A site that combines exposed hydrophobic side chains, charged groups and an accessible stretch of backbone asks a binder to cover the nonpolar surface while finding partners for the polar atoms beside it. The UPF0102 protein CE1920 from Corynebacterium posed this problem where a helix met a neighbouring strand, and the binder was a nanobody. However plausible, the structures and binding effects described here were computed and not measured.

Target sequence: MKTEKQKLGAVGENLVATHYVRRGYGIVERNVRYPFGELDLIVEDSDGTTVFVEVKTRRGTGFGAAESVTGRKLTRMRRAATTWLQGRHYREIRFDVVTVVIDPTTGGYVLDHFEGVDDGAR

Starting nanobody: EVQLVESGGGLVQPGGSLTLSCAASGSISSMLVLAWYRQAPGKKRELVAGITSDGDTFYMDSVKGRFTISRDNAKNSVYLQMNSLRAEDTAVYYCAAYGFGPGNAGYWGQGTLVTVSS

Here is the predicted structure of the unmutated complex.
Amino acid sequence: MKTEKQKLGAVGENLVATHYVRRGYGIVERNVRYPFGELDLIVEDSDGTTVFVEVKTRRGTGFGAAESVTGRKLTRMRRAATTWLQGRHYREIRFDVVTVVIDPTTGGYVLDHFEGVDDGAR
Amino acid sequence: EVQLVESGGGLVQPGGSLTLSCAASGSISSMLVLAWYRQAPGKKRELVAGITSDGDTFYMDSVKGRFTISRDNAKNSVYLQMNSLRAEDTAVYYCAAYGFGPGNAGYWGQGTLVTVSS
């Protein structure tokens, strides 16, 4: 049970990492963990924007509300990102959510990419 | 611990061809993505082509149809066949390998220069 969840999450994270490489990003770091938050994937675009990515993976054919990022989760992501950025050179930052729904019957998947879930207006 | 060394760069005329090679010091058979990037003077590095562990390939729009990425797992090598070269293809070309799992960003070569000029 726990091992199967870990395998599903790893597959999802690899699909998302590949998705960003296909779009011209470089992968900076993966699975950064702090006591107060975590960062699933950190990528950088050609313009030097650092993107912090939350990866959500599930099995099934369903979609919807589970793809939203809660305010608490976003707060934890911001705290982790702030810590990670200390002493690093960066130009701009962005937060993305990417959901991967793996179809258990076909083995295919659907990837939805939500760019800039924290637009900085808040 | 995996080192990547690019070779095959040089001076070529427009319309010409070159094959770039990237030799790895270790196994590439289990790498998630192998990719070629390039960086022209005064510009940011950009993706050129990539190949996944499953053999699926992808290319930037401007090189599609002209460049072909391939891999030879037995030789631990990645190749970029470049045909119909143009002046805008002039750049330092870098090989990259991204592994599975947590931690470091992956492995990069030191680059090989391609100059397309009359």

On the target's helix, Asn14 lay against the binder's Leu32 and Phe100, Thr18 against Val33, and Val21 against Leu47, Phe58 and Tyr98. Target Arg22 formed a salt bridge with binder Asp56. The binder's CDR3 loop followed the target's strand, hydrogen bonding to its Arg30. Each mutant was made from, and compared with, the incumbent, the best design up to that point.

The first mutant combined M31F in CDR1 with D56E in CDR2, and predicted affinity decreased sharply. Met31 had made no steady contact, while Asp56 had paired with target Arg22. No reliable pose emerged. Glutamate preserved the charge, which made the rigid phenyl ring a plausible suspect, but the edits were not separated.

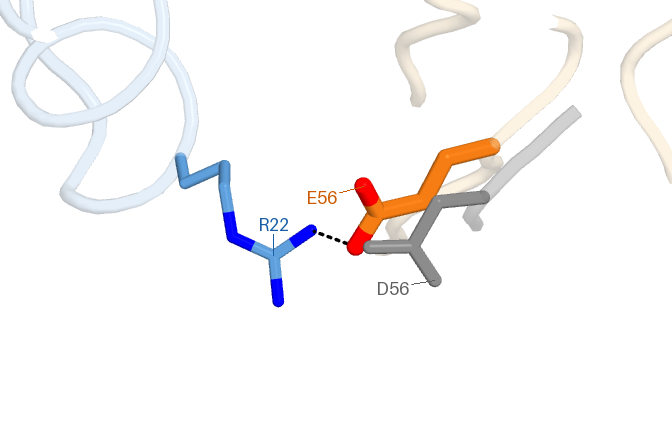
The D56E edit beside target Arg22, with the old side chain gray, the new one orange and the target blue. These views use one predicted model apiece and draw its polar contacts as dashes; a bond that most other predictions lack is treated as absent in the text.

The CDR1 edit L32F was predicted to be strongly deleterious. Leucine had rested against target Asn14, and with phenylalanine the binder could not be placed confidently. Both residues are hydrophobic, so size or shape was the likely difficulty.

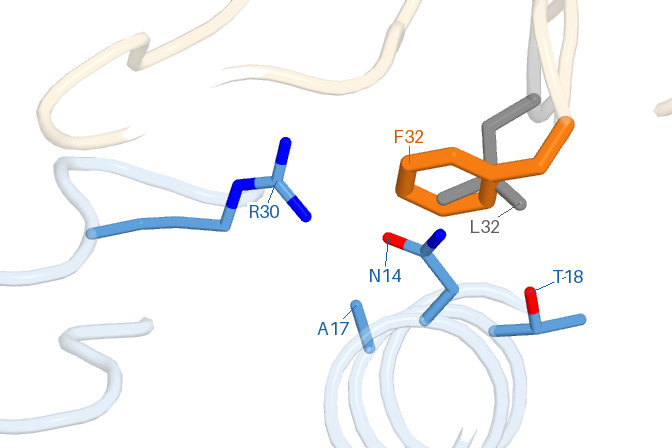
L32F with target Asn14, Ala17, Thr18 and Arg30.

For T52Y in CDR2, the predicted effect was strongly negative. Thr52 had only grazed target Thr18 and Arg22, and the mutant's binding mode was uncertain. A light contact need not imply spare room, and tyrosine may have crowded the helix.

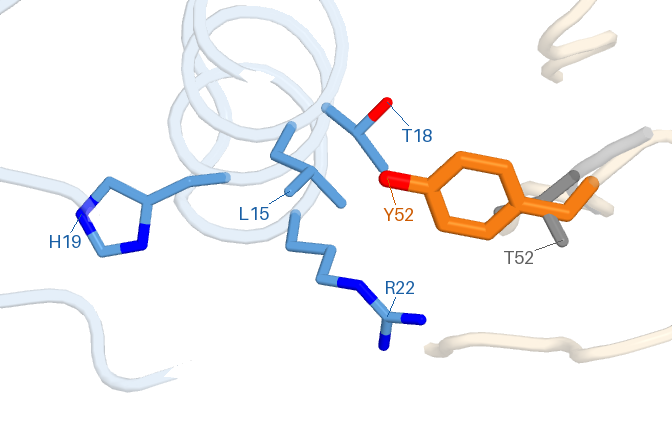
T52Y, laid onto the earlier design's pose, with target Leu15, Thr18, His19 and Arg22.

Pairing D56E with G99S in CDR3 was expected to enhance affinity, and this mutant became the incumbent. Glu56 retained the salt bridge to target Arg22, and Ser99 retained the backbone hydrogen bond to target Arg30. Binder Ala105 gained packing against target Ile27 and Arg30. Serine may have restrained the loop, or glutamate's reach may have suited the arginine; neither could be credited alone. The result also cast more suspicion on M31F in the first mutant.

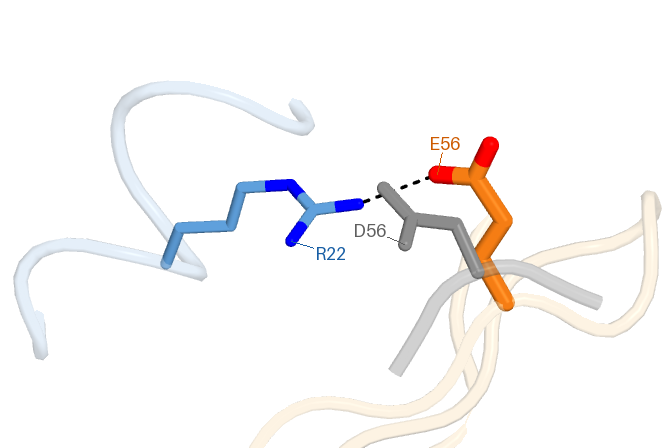
D56E with target Arg22.

With the CDR3 edits F100Y and G101S, predicted affinity increased, and both were carried forward. Tyr100 lay against target Asn14, as phenylalanine had. Gly101 had brushed target Arg30 and Asn31, whereas serine brushed only Arg30, and binder Ala105 lost its contact with target Ile27. Each edit added a hydroxyl, but the contacts did not explain the gain.

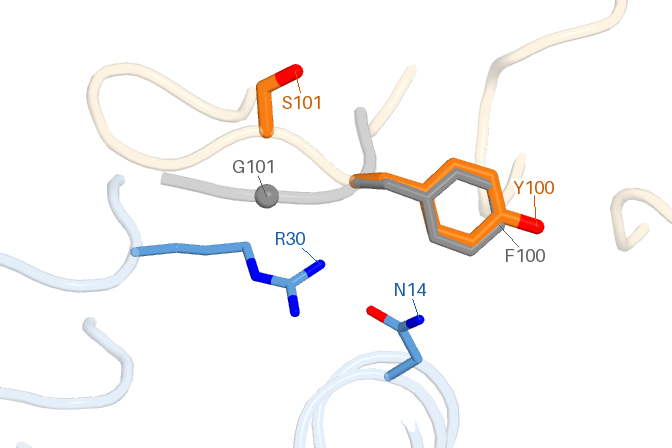
F100Y and G101S with target Asn14 and Arg30.

F58L in CDR2 together with Y98W in CDR3 was expected to reduce affinity greatly. Phe58 had covered target Val21 and Arg22, and Tyr98 had covered target Val21, Gly26 and Ile27. The mutant had no dependable pose. Shrinking one side chain while enlarging the other may have spoiled the fit around this nonpolar patch.

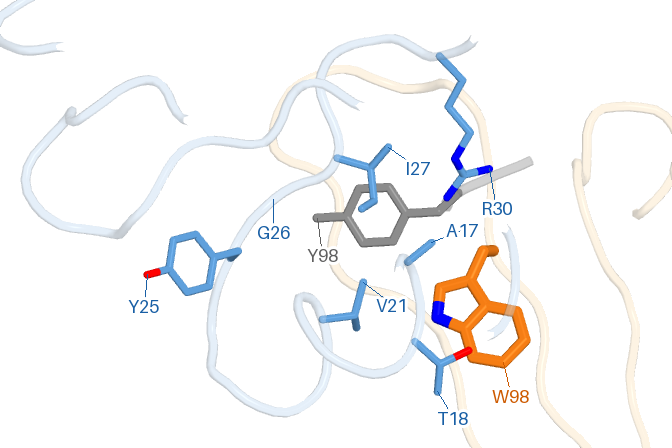
Y98W with target residues including Val21, Gly26 and Ile27.

The mutant carrying E56D and G103N was predicted to be deleterious. Aspartate still paired with target Arg22. In CDR3, however, Gly103's backbone-to-backbone hydrogen bond with target Arg30 gave way to a bond from Asn103 to target Asn31. Other contacts shifted too: binder Tyr100 and Ser101 gained backbone hydrogen bonds, while framework Lys44 lost its salt bridge to target Asp47. Glycine may have allowed a more favorable loop shape, although the shorter acid could also have contributed.

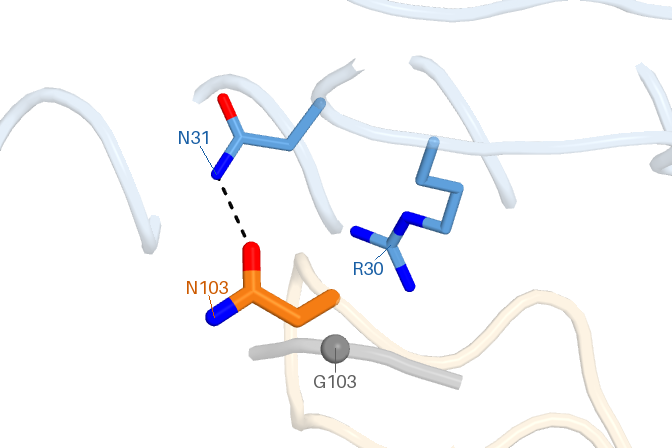
G103N with target Arg30 and Asn31, the old binder laid onto the new pose.

The CDR3 pair S99W and G106V had a strongly negative predicted effect. Ser99 had made a backbone hydrogen bond to target Arg30, and Gly106 had skimmed target Ile27 and Val28. No trustworthy complex was obtained, perhaps because the added bulk kept the loop from lying along the strand.

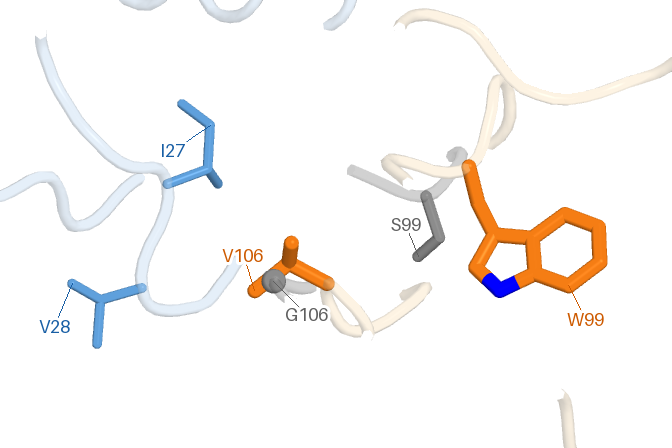
G106V and S99W with target Ile27 and Val28.

With Y98H and S99D, predicted affinity decreased steeply. Tyr98 had spanned the nonpolar patch and Ser99 had bonded to target Arg30, but the new contacts could not be assigned. Histidine offers less hydrophobic surface. Aspartate near an arginine can look attractive, yet a backbone hydrogen bond says little about whether two side chains can meet.

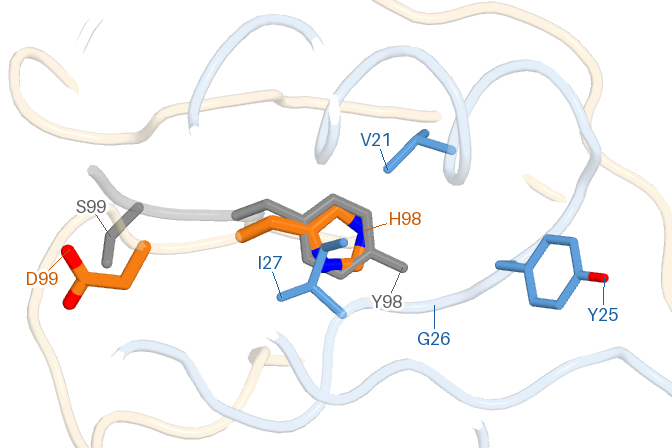
Y98H and S99D with target Val21, Tyr25, Gly26 and Ile27.

Y98Q with Y100Q was predicted to be highly deleterious. Gln98 reached target Ile27 but no longer Val21 or Gly26, and Gln100 scarcely met target Asn14. The backbone bond between binder Gly103 and target Arg30 also disappeared. Flexible, polar glutamines apparently could not replace the broad faces of the rings.

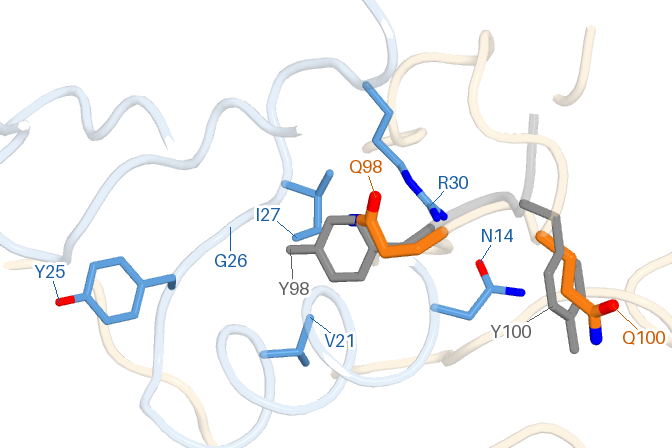
Y98Q and Y100Q with target residues including Asn14, Val21, Ile27 and Arg30.

Combining Y98S with A105R in CDR3 was expected to reduce affinity. Ser98 kept only the contact with target Ile27. Ala105 had shared a backbone hydrogen bond with target Val28 and lain against Glu29 and Arg30; arginine retained only the Glu29 packing, without a salt bridge. Framework Arg45 gained a hydrogen bond to the backbone of target Glu44, which seemingly did not offset these losses.

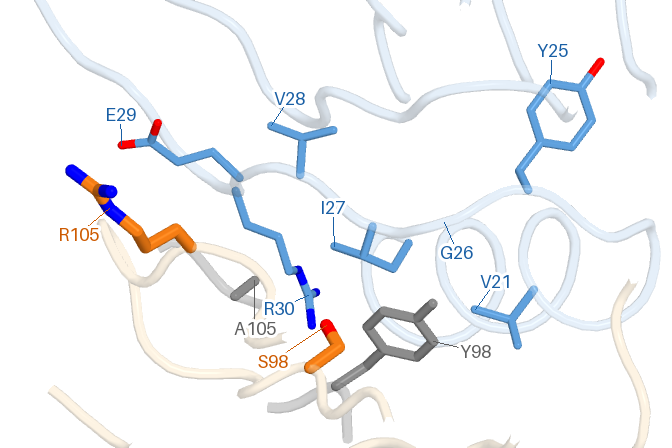
A105R and Y98S with target Val21 and Tyr25 through Arg30.

For L32F with Y100F, the predicted effect was strongly negative. Leu32 and Tyr100 had both touched target Asn14, and the mutant's placement was unresolved. L32F had already been harmful alone, so this result revealed little about position 100.

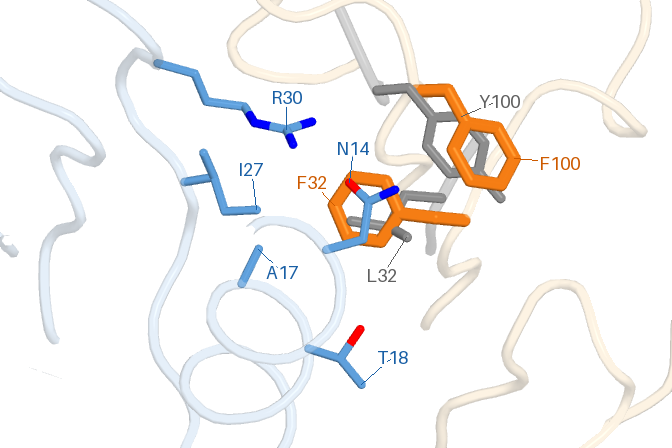
L32F and Y100F with target Asn14, Ala17, Thr18, Ile27 and Arg30.

Y100F alone was expected to reduce affinity substantially. Packing against target Asn14 was replaced by a backbone hydrogen bond to it, and binder Ala105 lost its backbone bond with target Val28. This isolated the tyrosine hydroxyl as valuable in the incumbent, though the contacts showed no partner for it. Earlier incumbents had tolerated Phe100 beside Gly101, so the size of the penalty may have depended on Ser101.

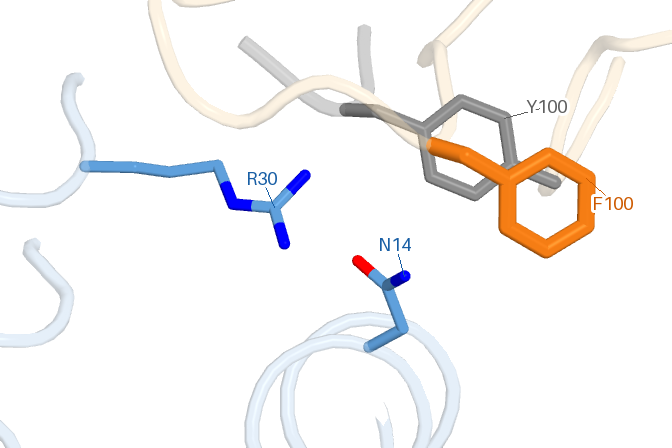
Y100F with target Asn14 and Arg30.

When T52L in CDR2 was joined to P102H in CDR3, predicted affinity decreased markedly. Thr52 had lightly touched target Thr18, and Pro102 had rested on target Asn31. The mutant gave no convincing pose. Crowding at position 52 would fit the T52Y result, but losing proline's rigidity could equally have mattered.

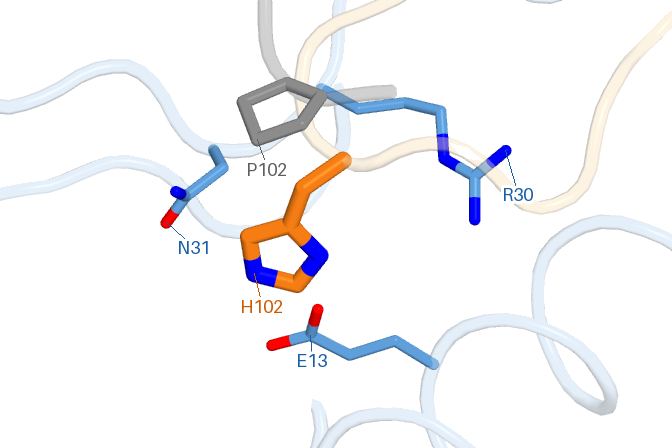
P102H with target Glu13, Arg30 and Asn31.

L32F plus G103A was predicted to be severely deleterious. Leu32 had contacted target Asn14 and Gly103 had bonded to the backbone of target Arg30; their replacements could not be located reliably. Every mutant containing L32F had fared similarly, so the cost of alanine's methyl group remained unknown.

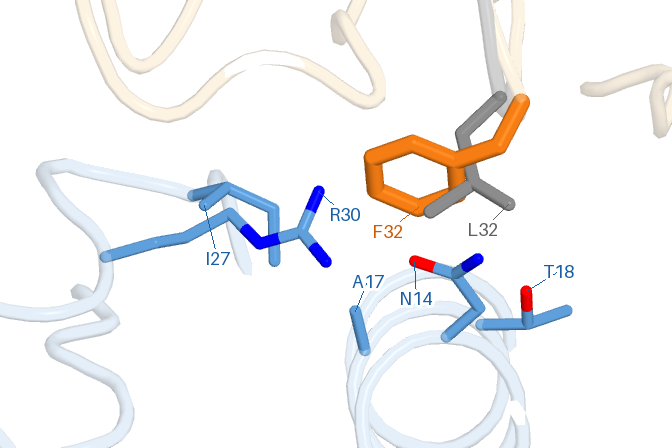
L32F with target Asn14, Ala17, Thr18, Ile27 and Arg30.

The edits E56S and A105S had a large negative predicted effect. Serine at position 56 removed the charge that had paired with target Arg22. At position 105 it added a hydroxyl where alanine had fitted against target Val28 through Arg30. With the bound arrangement in doubt, either edit could have been responsible.

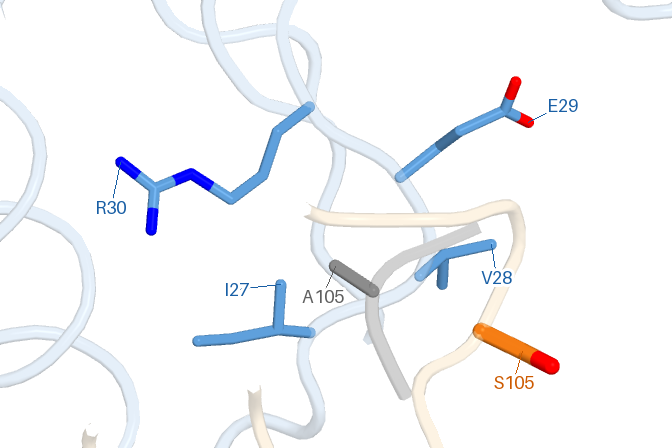
A105S, laid onto the earlier design's pose, with target Ile27 through Arg30.

The CDR3 edit N104R was predicted to be beneficial, and the mutant became the incumbent. Like asparagine before it, arginine made only glancing contact with target Val28 and Glu29. Longer-range attraction to the glutamate was a possible reason, but no salt bridge appeared and the contacts left the gain unexplained.

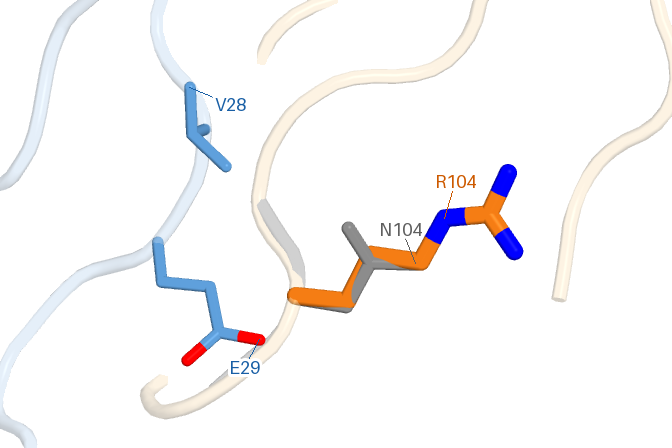
N104R with target Val28 and Glu29.

The best design overall carried D56E, G99S, F100Y, G101S and N104R, and its predicted affinity was far higher than that of the start.

Final nanobody: EVQLVESGGGLVQPGGSLTLSCAASGSISSMLVLAWYRQAPGKKRELVAGITSDGETFYMDSVKGRFTISRDNAKNSVYLQMNSLRAEDTAVYYCAAYSYSPGRAGYWGQGTLVTVSS

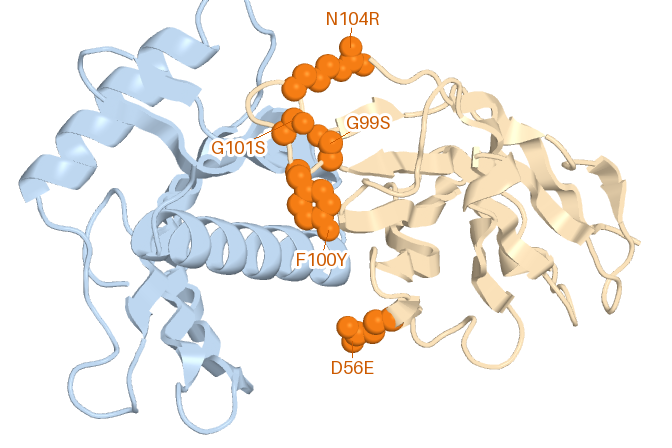
The whole final complex, with the target pale blue, the binder pale orange and the side chains that differ from the start as orange spheres.

Against this target, the predictions favored a binder that covered the helix and hydrogen bonded along the strand. Binder Tyr98, Phe58 and Leu47 supplied aromatic and aliphatic surface around target Val21, while Leu32 and Tyr100 met target Asn14, with tyrosine preferred to phenylalanine at position 100. An acid at binder position 56 paired with target Arg22, and framework Tyr37 and Lys44 engaged the target's Tyr25 backbone and Asp47. Along the strand, the favored loop used small residues, Ser99, Gly103 and Ala105, for backbone hydrogen bonds with target Arg30 and Val28, and carried arginine at the peripheral position 104.

The predictions disfavored aromatic bulk at binder positions 32 and 52. On the less direct evidence of paired edits, they also argued against replacing Tyr98, removing the charge at position 56, or enlarging the small residues that lay along the strand.